# Nanobody design against a bacterial phosphoribosyltransferase domain-containing protein

Target sequence: MNDTFCIPSNFQLVYQPQAIAGAVERMGRDIGVWADQVWRESHTDLLAIPILRGAIFFFADLVRAIPHSVEIAPARTWAYEDTENNKQRPQVQVNLEQVPAKGRSVLLVDDICDSGRTLHVLKQALLQAGARVVKSAVLVKRELPGENMDPDWIGFTYKGPEWLVGYGMDDCDRFRNLPGVYTILQAEKK

Starting nanobody, numbered sequentially rather than by an antibody scheme: QVQLQESGGGLVQTGGSLRLSCKASGRTFSINIMAWSRQAPGKQREFVASIWTGNGSTYYSGSVKGRFTVSRDNAKETVYLQMNDLKPEDSAVYYCAAGEFREYGGRRSGKTYWGRGTQVTVSS

Backbone model:
């Protein structure tokens, strides 16, 4: 492998690493206020849950920016088609088997919120499992009406339909490790 | 796998109206959002309006809100941009785009599909 990251020429930079770091620092401070309140009220740490794999880098940087101890429990989600509805509304599945949510104040961390469906499904599952409160942070929120909620902390808002890649977000499992966030541009002609 | 074809551009006088169309074909079931963007010579492409194909929700840039309306024909997989009260600064190549939400795709690779664009020229 060569020493420099070979970024495809049709990737266009959207968020520089420095801008991401600034957003992470701001969110870490704000979440720290909540973490302090939770500790004072219940003598428990926040339970921070990254939605893997996409949130892997954002989560790592974000929790290290929170000036309080957090407990970490990872979660994965996947989608499947609902055969009674069209494909635009797939069902989201979660696995919380090893997530000790009962009585806890939970911080969900995800890379991007498009429809809000993933965060909604996870929040409902965590509340059903006995979580006291569930809040969420995303690096990017796409500017659309969500189905059920806006995230509690948002790094950036993004307009338009473009696919985002980098800083955990993949293109067919590739490019998650780009240090910034890019869009993928395509030529208009064949 | 998705092709987008814009139509409806042309020359119009200030204060006039045009209606753009964008027909989607191919594997359109994976498309979650359709949008209009525009690019004037020497300027960056800018977002104009979008529509979520699942529930019809729309979103507009501040520069066109109140003047432009995006809509979808339920039966024809066609998105429209009704442009009213046109101004010279609306002159641009207008592109239709289609995207996938990360949450809805079975495959973790989405693409942004773009049409070829249609020219809108607003004369004084």

Every structure and outcome here comes from computation, and none is a measurement.

## 1. A35P/Y104R

In the starting design, the first incumbent, A35 in CDR1 rests against target P161, and Y104 in CDR3 lies against target P90 and R117. The mutant is predicted to bind the target far worse. It has no reliable modelled pose. Proline may distort the strand around position 35, but the pair cannot show how much either substitution costs.

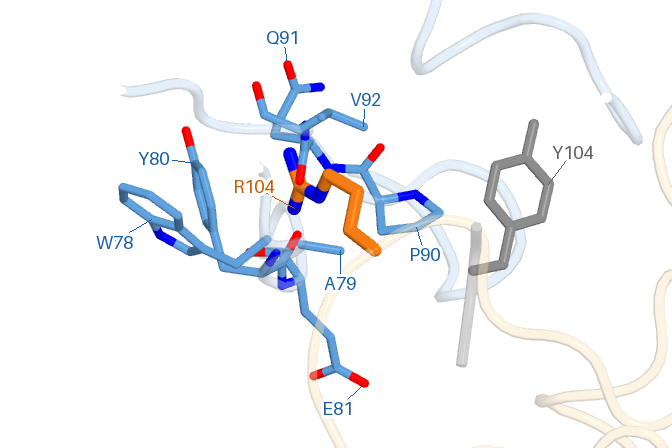
Y104R overlaid on the incumbent's pose near target Y80, P90 and V92, with the old side chain gray, the new one orange and target residues blue. Each close-up shows one of several predicted models, with close polar atoms joined by dashes; some don't hold up in repeat predictions, and the text doesn't count them.

## 2. R108S/T112R

In CDR3, R108 forms a main-chain hydrogen bond with target C172, while T112 contacts target E162 and hydrogen-bonds to the backbone of W163. R108S/T112R is predicted to be strongly unfavorable for binding. The mutant cannot be placed with confidence. Arginine may be too long for the spot threonine occupies, though R108S could also contribute.

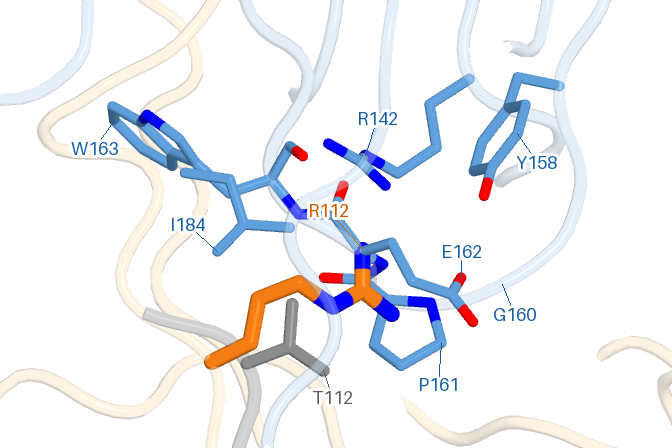
T112R overlaid on the incumbent's pose near target P161, E162 and W163.

## 3. R108H/K111L

R108 meets target C172 through its backbone, and K111, also in CDR3, leans against target Q186. As a variant of the incumbent, R108H/K111L is a much weaker predicted binder. No dependable pose emerges. Both substitutions remove positive charge, which might matter near the acidic stretch around target D170, but the contacts do not establish this.

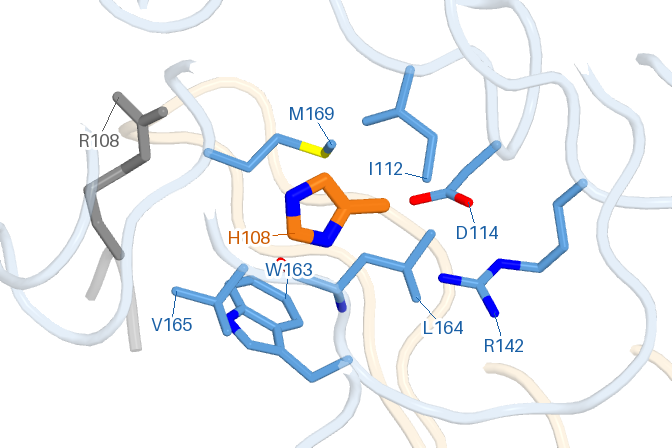
R108H overlaid on the incumbent's pose near target D114, W163 and M169.

## 4. E103K/S109P

In CDR3, E103 sits against target D114 and S115, hydrogen-bonding to the serine's side chain and backbone. S109 hydrogen-bonds to target D171. Compared with the incumbent, E103K/S109P is predicted to reduce affinity. Its pose is uncertain. Lysine cannot accept hydrogen bonds as glutamate does, and proline has neither a hydroxyl nor a backbone NH, so either could remove a polar anchor.

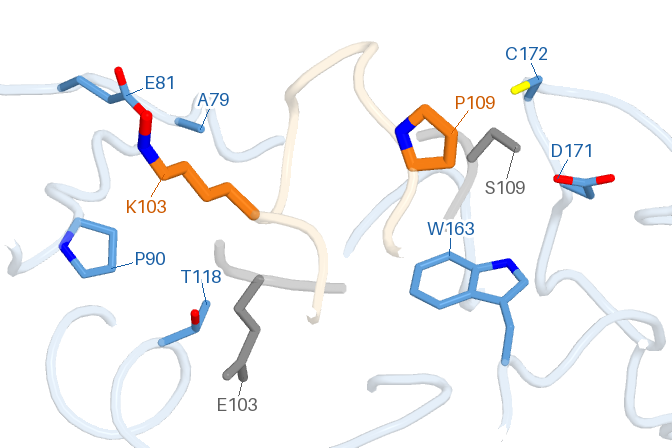
E103K and S109P with target E81, T118, D171 and C172.

## 5. F29W/S50D

F29 in CDR1 rests against target K87, and S50 in CDR2 only grazes target L144. This mutant is expected to bind much worse. Modelling finds no convincing placement. Aspartate beside a hydrophobic leucine may be costly to shield from water, but its effect cannot be separated from that of F29W.

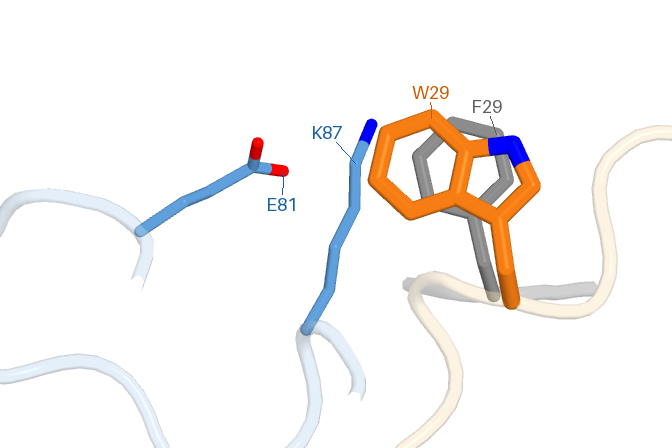
F29W overlaid on the incumbent's pose near target E81 and K87.

## 6. G99M/G105K

Both glycines are in CDR3: G99 just brushes target P161, and G105 has no persistent contact. G99M/G105K is predicted to be favorable for binding and becomes the incumbent.

M99 now lies against target R142 and P161, while K105 runs along target W163 and forms a salt bridge with D170. Elsewhere, binder I33 moves from target P161 to P145, binder A97 picks up P161, and binder R108 pairs with target E81. Binder W52 and T112 lose contact with target S115 and E162, respectively. The gain plausibly comes from filling empty space and adding a complementary charge, though neither substitution is tested alone.

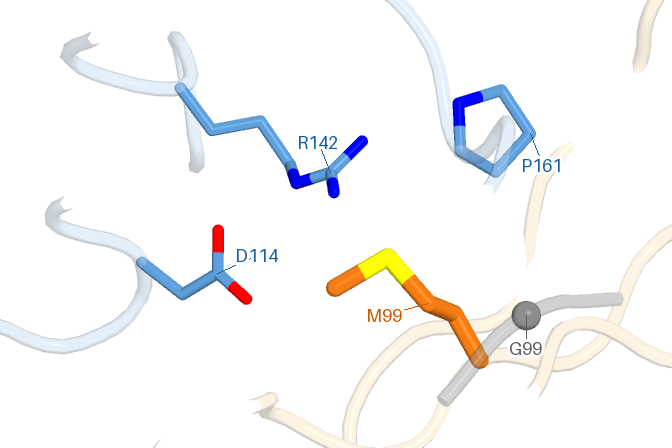
G99M with target D114, R142 and P161.

## 7. Y59W

Y59 in CDR2 nestles against target E143, P145 and K159. As a variant of the incumbent, Y59W is a far weaker predicted binder. It yields no trustworthy pose. The larger indole may not fit among these residues, and it presents its polar group differently from tyrosine.

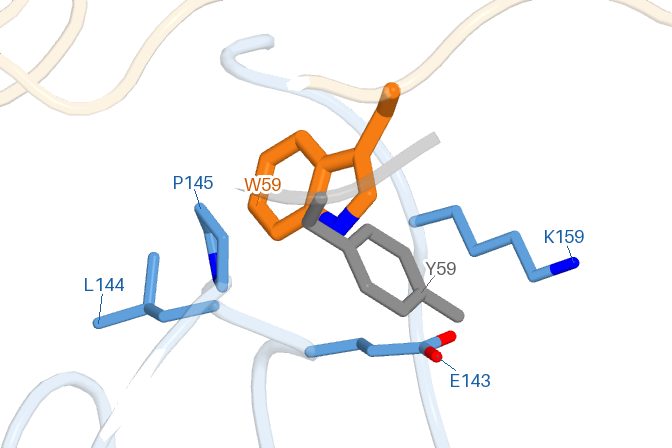
Y59W with target E143, P145 and K159.

## 8. F29S/G110Q

F29 now only skims target N86, and G110 in CDR3 makes glancing contact with target W163 and D171. Compared with the incumbent, F29S/G110Q is predicted to reduce affinity sharply. The mutant has no well-defined placement, and such light contacts do not explain the loss. F29 may support the CDR1 fold, or CDR3 may need glycine's flexibility at 110.

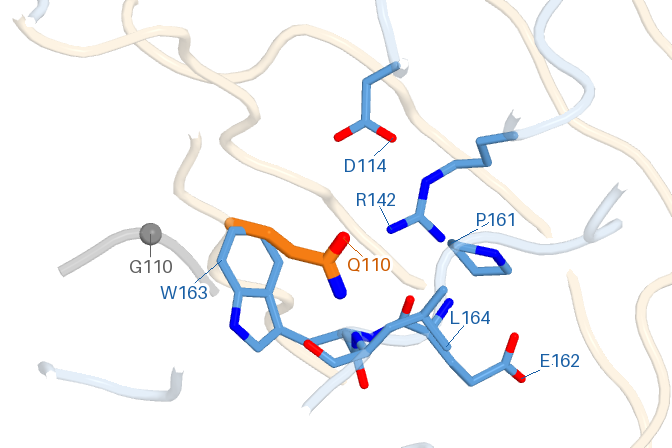
G110Q overlaid on the incumbent's pose near target P161, E162 and W163.

## 9. Y104R

Y104 lies against target R89, P90, V92 and R117. The single mutant is predicted to bind far worse. Again no reliable pose emerges. Y104R is therefore damaging without A35P, so the first mutant says little about the proline. Something particular to arginine's broad guanidinium may suit this patch poorly, but the contacts leave the cause open.

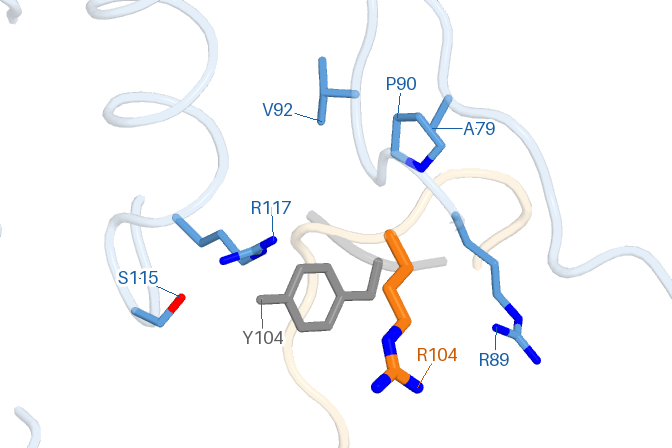
Y104R with target R89, P90, V92 and R117.

## 10. W52R

W52 in CDR2 covers target P145, G146 and E147. W52R is predicted to favor binding and is carried forward in the new incumbent. R52 gives up the ring's packing and hydrogen-bonds to the backbone of target P145. This exposed loop appears to prefer a flexible hydrogen-bond donor to an aromatic surface, and the nearby acidic E147 may also welcome the charge.

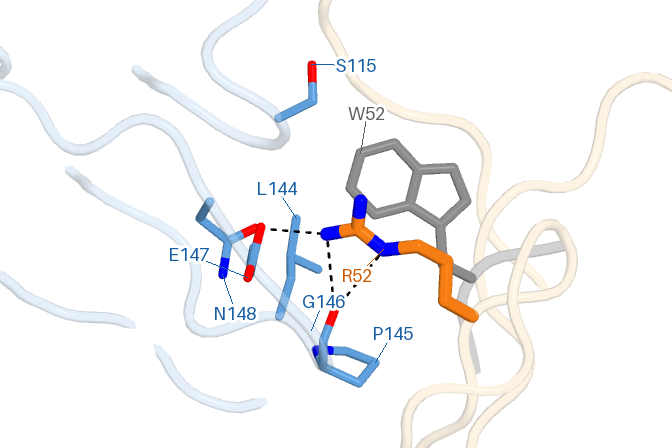
W52R with target P145, G146 and E147.

## 11. S50T/R52F

S50 lightly touches target P145, whose backbone accepts a hydrogen bond from R52. As a variant of the incumbent, S50T/R52F is expected to be a much weaker binder.

F52 rests against target L144 and P145 without that bond, and T50 makes no lasting contact. Binder Y95 and G115 gain target Q186, and binder M99 gains target W163. However, binder I33 loses target P145, and binder T112 and W114 stop packing against target P161. The result fits a preference for arginine over aromatics at 52, although S50T may share the cost.

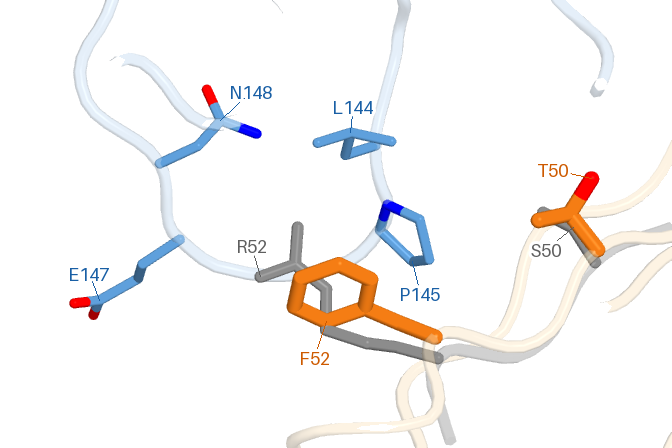
S50T and R52F with target L144, P145 and E147.

## 12. T112Y

T112 sits against target P161 and hydrogen-bonds to the backbone of P161 and W163. Compared with the incumbent, T112Y is predicted to reduce affinity greatly. Y112 contacts target W163, but the hydrogen bonds disappear and binder W114 loses its packing against target P161. The position seems to need a small polar residue close to the target backbone, which would also fit R108S/T112R.

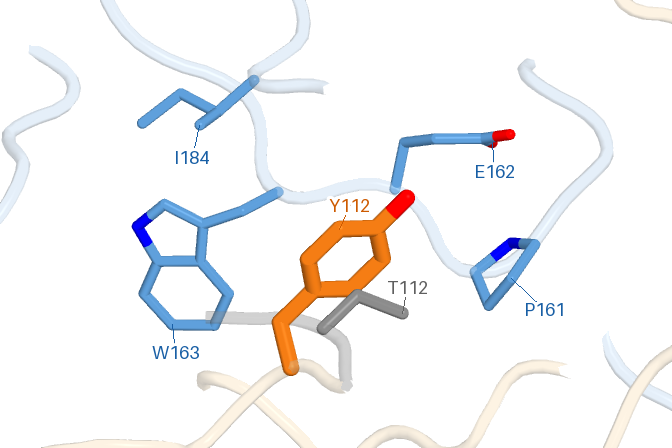
T112Y with target P161, E162 and W163.

## 13. Y104K

In the present incumbent, Y104 contacts target Q88 and P90 and hydrogen-bonds to the Q88 backbone. This mutant is predicted to bind about the same, and Y104 is retained. K104 only grazes target D82, so the tyrosine's contacts appear dispensable here. Positive charge alone is an unlikely explanation for Y104R, although that substitution was made before W52R, with different contacts at 104.

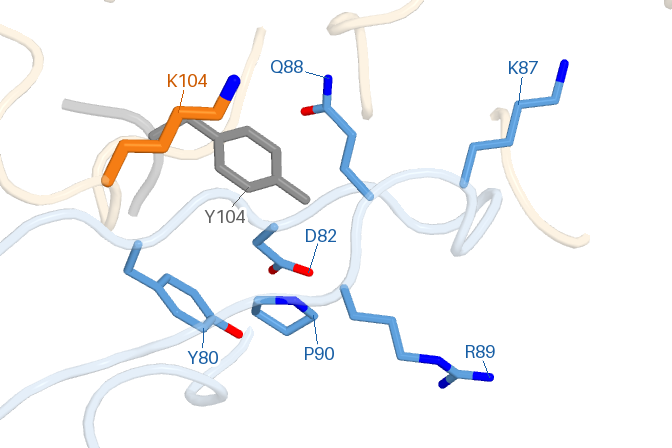
Y104K with target D82, Q88 and P90.

## 14. R108W

R108 has no consistent target contact in this incumbent. R108W is predicted to be highly unfavorable for binding.

W108 settles against target W163 and makes a backbone hydrogen bond to D114, but the binder docks differently. Binder R102 loses its own bond to D114 and its contact with target I112, and binder M99 loses target R142. The tryptophan probably competes for the site around R102, so its new contacts come at the expense of established ones.

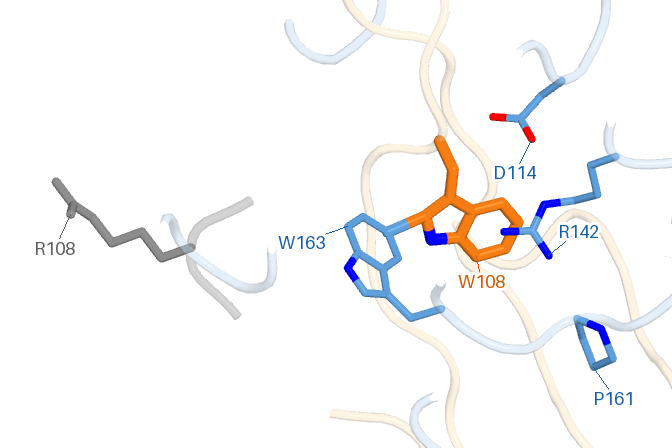
R108W near target D114, R142 and W163, with the incumbent overlaid on the mutant's pose.

## 15. I33L/I51R

I33 in CDR1 lies against target L144 and P145, while I51 in CDR2 only brushes P145. As a variant of the incumbent, I33L/I51R is predicted to be about equally effective, and it is not adopted. L33 keeps the same partners, R51 stays marginal, and binder M99 gains target W163. Leucine probably supplies much the same hydrophobic surface as isoleucine, while position 51 adds little directly.

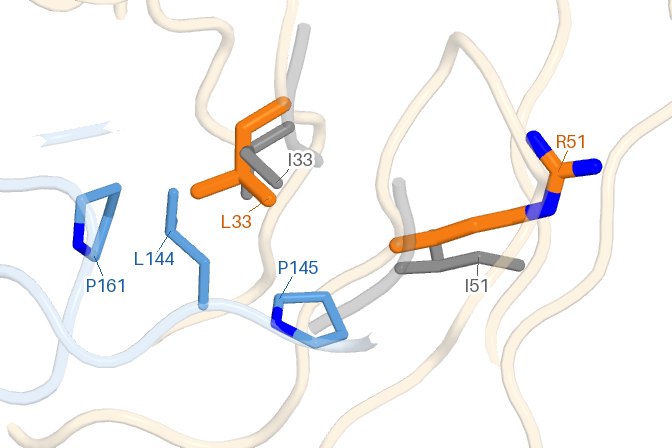
I33L and I51R with target L144, P145 and P161.

## 16. Y104L

Y104 again starts against target Q88 and P90, hydrogen-bonded to the Q88 backbone. Compared with the incumbent, Y104L is predicted to preserve affinity, and the incumbent stays. L104 keeps target P90 but loses Q88, while binder S109 gains contact with target C172. Together with Y104K, this suggests that neither the ring nor its hydroxyl is essential in this background.

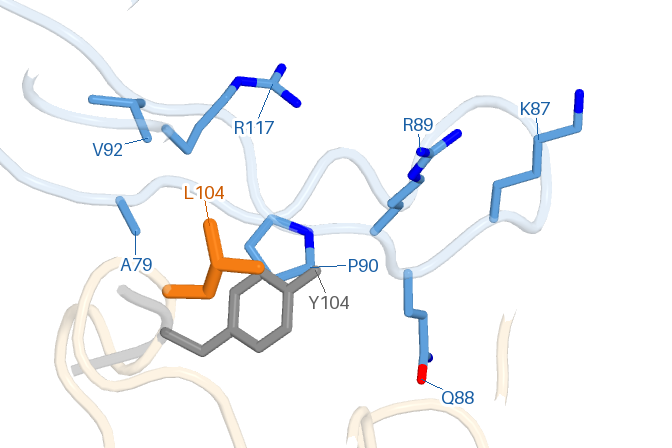
Y104L with target Q88, P90 and V92.

## 17. Y59Q/G106L

Y59 contacts target E143, P145 and K159 and hydrogen-bonds to E143. G106 in CDR3 has no stable partner. The mutant is predicted to bind better and becomes the incumbent.

Q59 keeps target P145 and K159 and hydrogen-bonds to the E143 backbone, while neighboring binder Y60 gains a backbone hydrogen bond to K159. L106 reaches target A79 and P90. A slimmer residue at 59 may allow a closer approach, consistent with Y59W, and leucine covers a nonpolar patch that glycine leaves bare. Either or both could supply the gain.

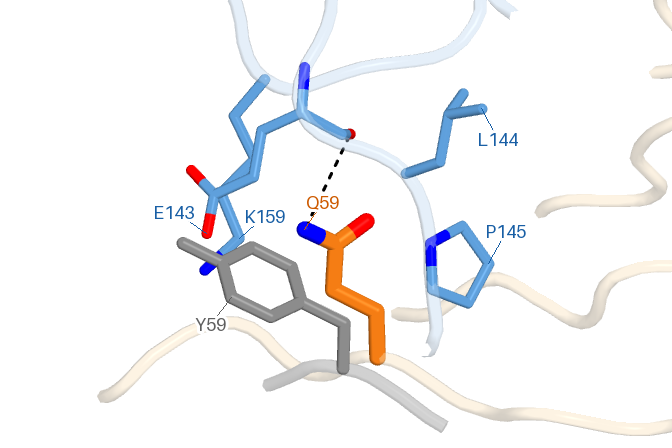
Y59Q with target E143, P145 and K159.

## 18. F101K/G110N

F101 in CDR3 sits against target D114, S115 and L144, and G110 only skims target W163. F101K/G110N is predicted to be unfavorable for binding and is not kept.

K101 holds no regular contact, whereas N110 meets target W163 and makes a backbone hydrogen bond to D171. Binder Q44, R45 and Q59 gain contacts, but binder R52 and Y60 lose hydrogen bonds to target E147 and K159, and binder M99 loses target R142. Losing the phenyl ring's packing is a plausible cause, though G110N may also constrain the loop.

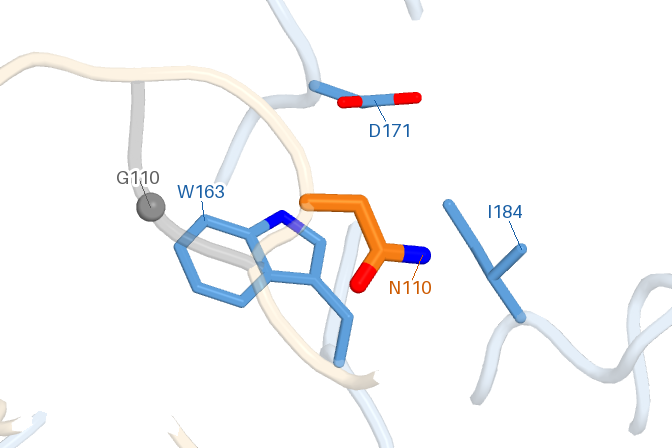
G110N near target W163, D171 and I184, with the incumbent overlaid on the mutant's pose.

## The final design

The best design is mutant 17, carrying W52R/Y59Q/G99M/G105K/G106L. It is predicted to bind far better than the starting nanobody, with a confidently modelled interface.

Final sequence: QVQLQESGGGLVQTGGSLRLSCKASGRTFSINIMAWSRQAPGKQREFVASIRTGNGSTQYSGSVKGRFTVSRDNAKETVYLQMNDLKPEDSAVYYCAAMEFREYKLRRSGKTYWGRGTQVTVSS

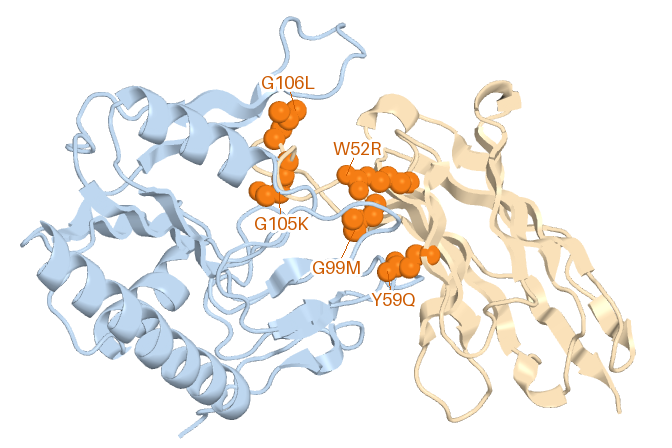
The final complex, with the target pale blue, the binder pale orange and the side chains that differ from the start shown as orange spheres.

## What the predictions favor for this target

CDR3 carries most of the modelled interface. Binder R102, never substituted, contacts target I112, W163 and M169, hydrogen-bonds to D114 and L164, and forms a salt bridge with D170. Beside it, the predictions support keeping hydrophobic F101 against target L144 and hydrogen-bond acceptor E103 at target S115, although each was replaced only in a pair. They also favor side chains in place of three glycines: methionine at 99 against target R142 and P161, lysine at 105 toward target D170, and leucine at 106 against target A79 and P90. All three likewise come from paired substitutions.

Target P161 is surrounded by binder A35, A97, M99, T112 and W114, with a small hydrogen-bonding residue preferred at 112. Along target E143 to E147, the predictions favor an aliphatic residue at binder position 33 and flexible donors that reach the target backbone: arginine at 52 and probably glutamine at 59.

The clearest things to avoid are tryptophan at binder positions 59 and 108, tyrosine at 112, and arginine at 104, where lysine and leucine are tolerated in a later background. Every mutant altering binder F29, S50, R108 or G110 also loses predicted affinity, mostly alongside another substitution, so sparse contact does not mean a position is free to change. New contacts appear to help when they leave the network around R102 and T112 intact.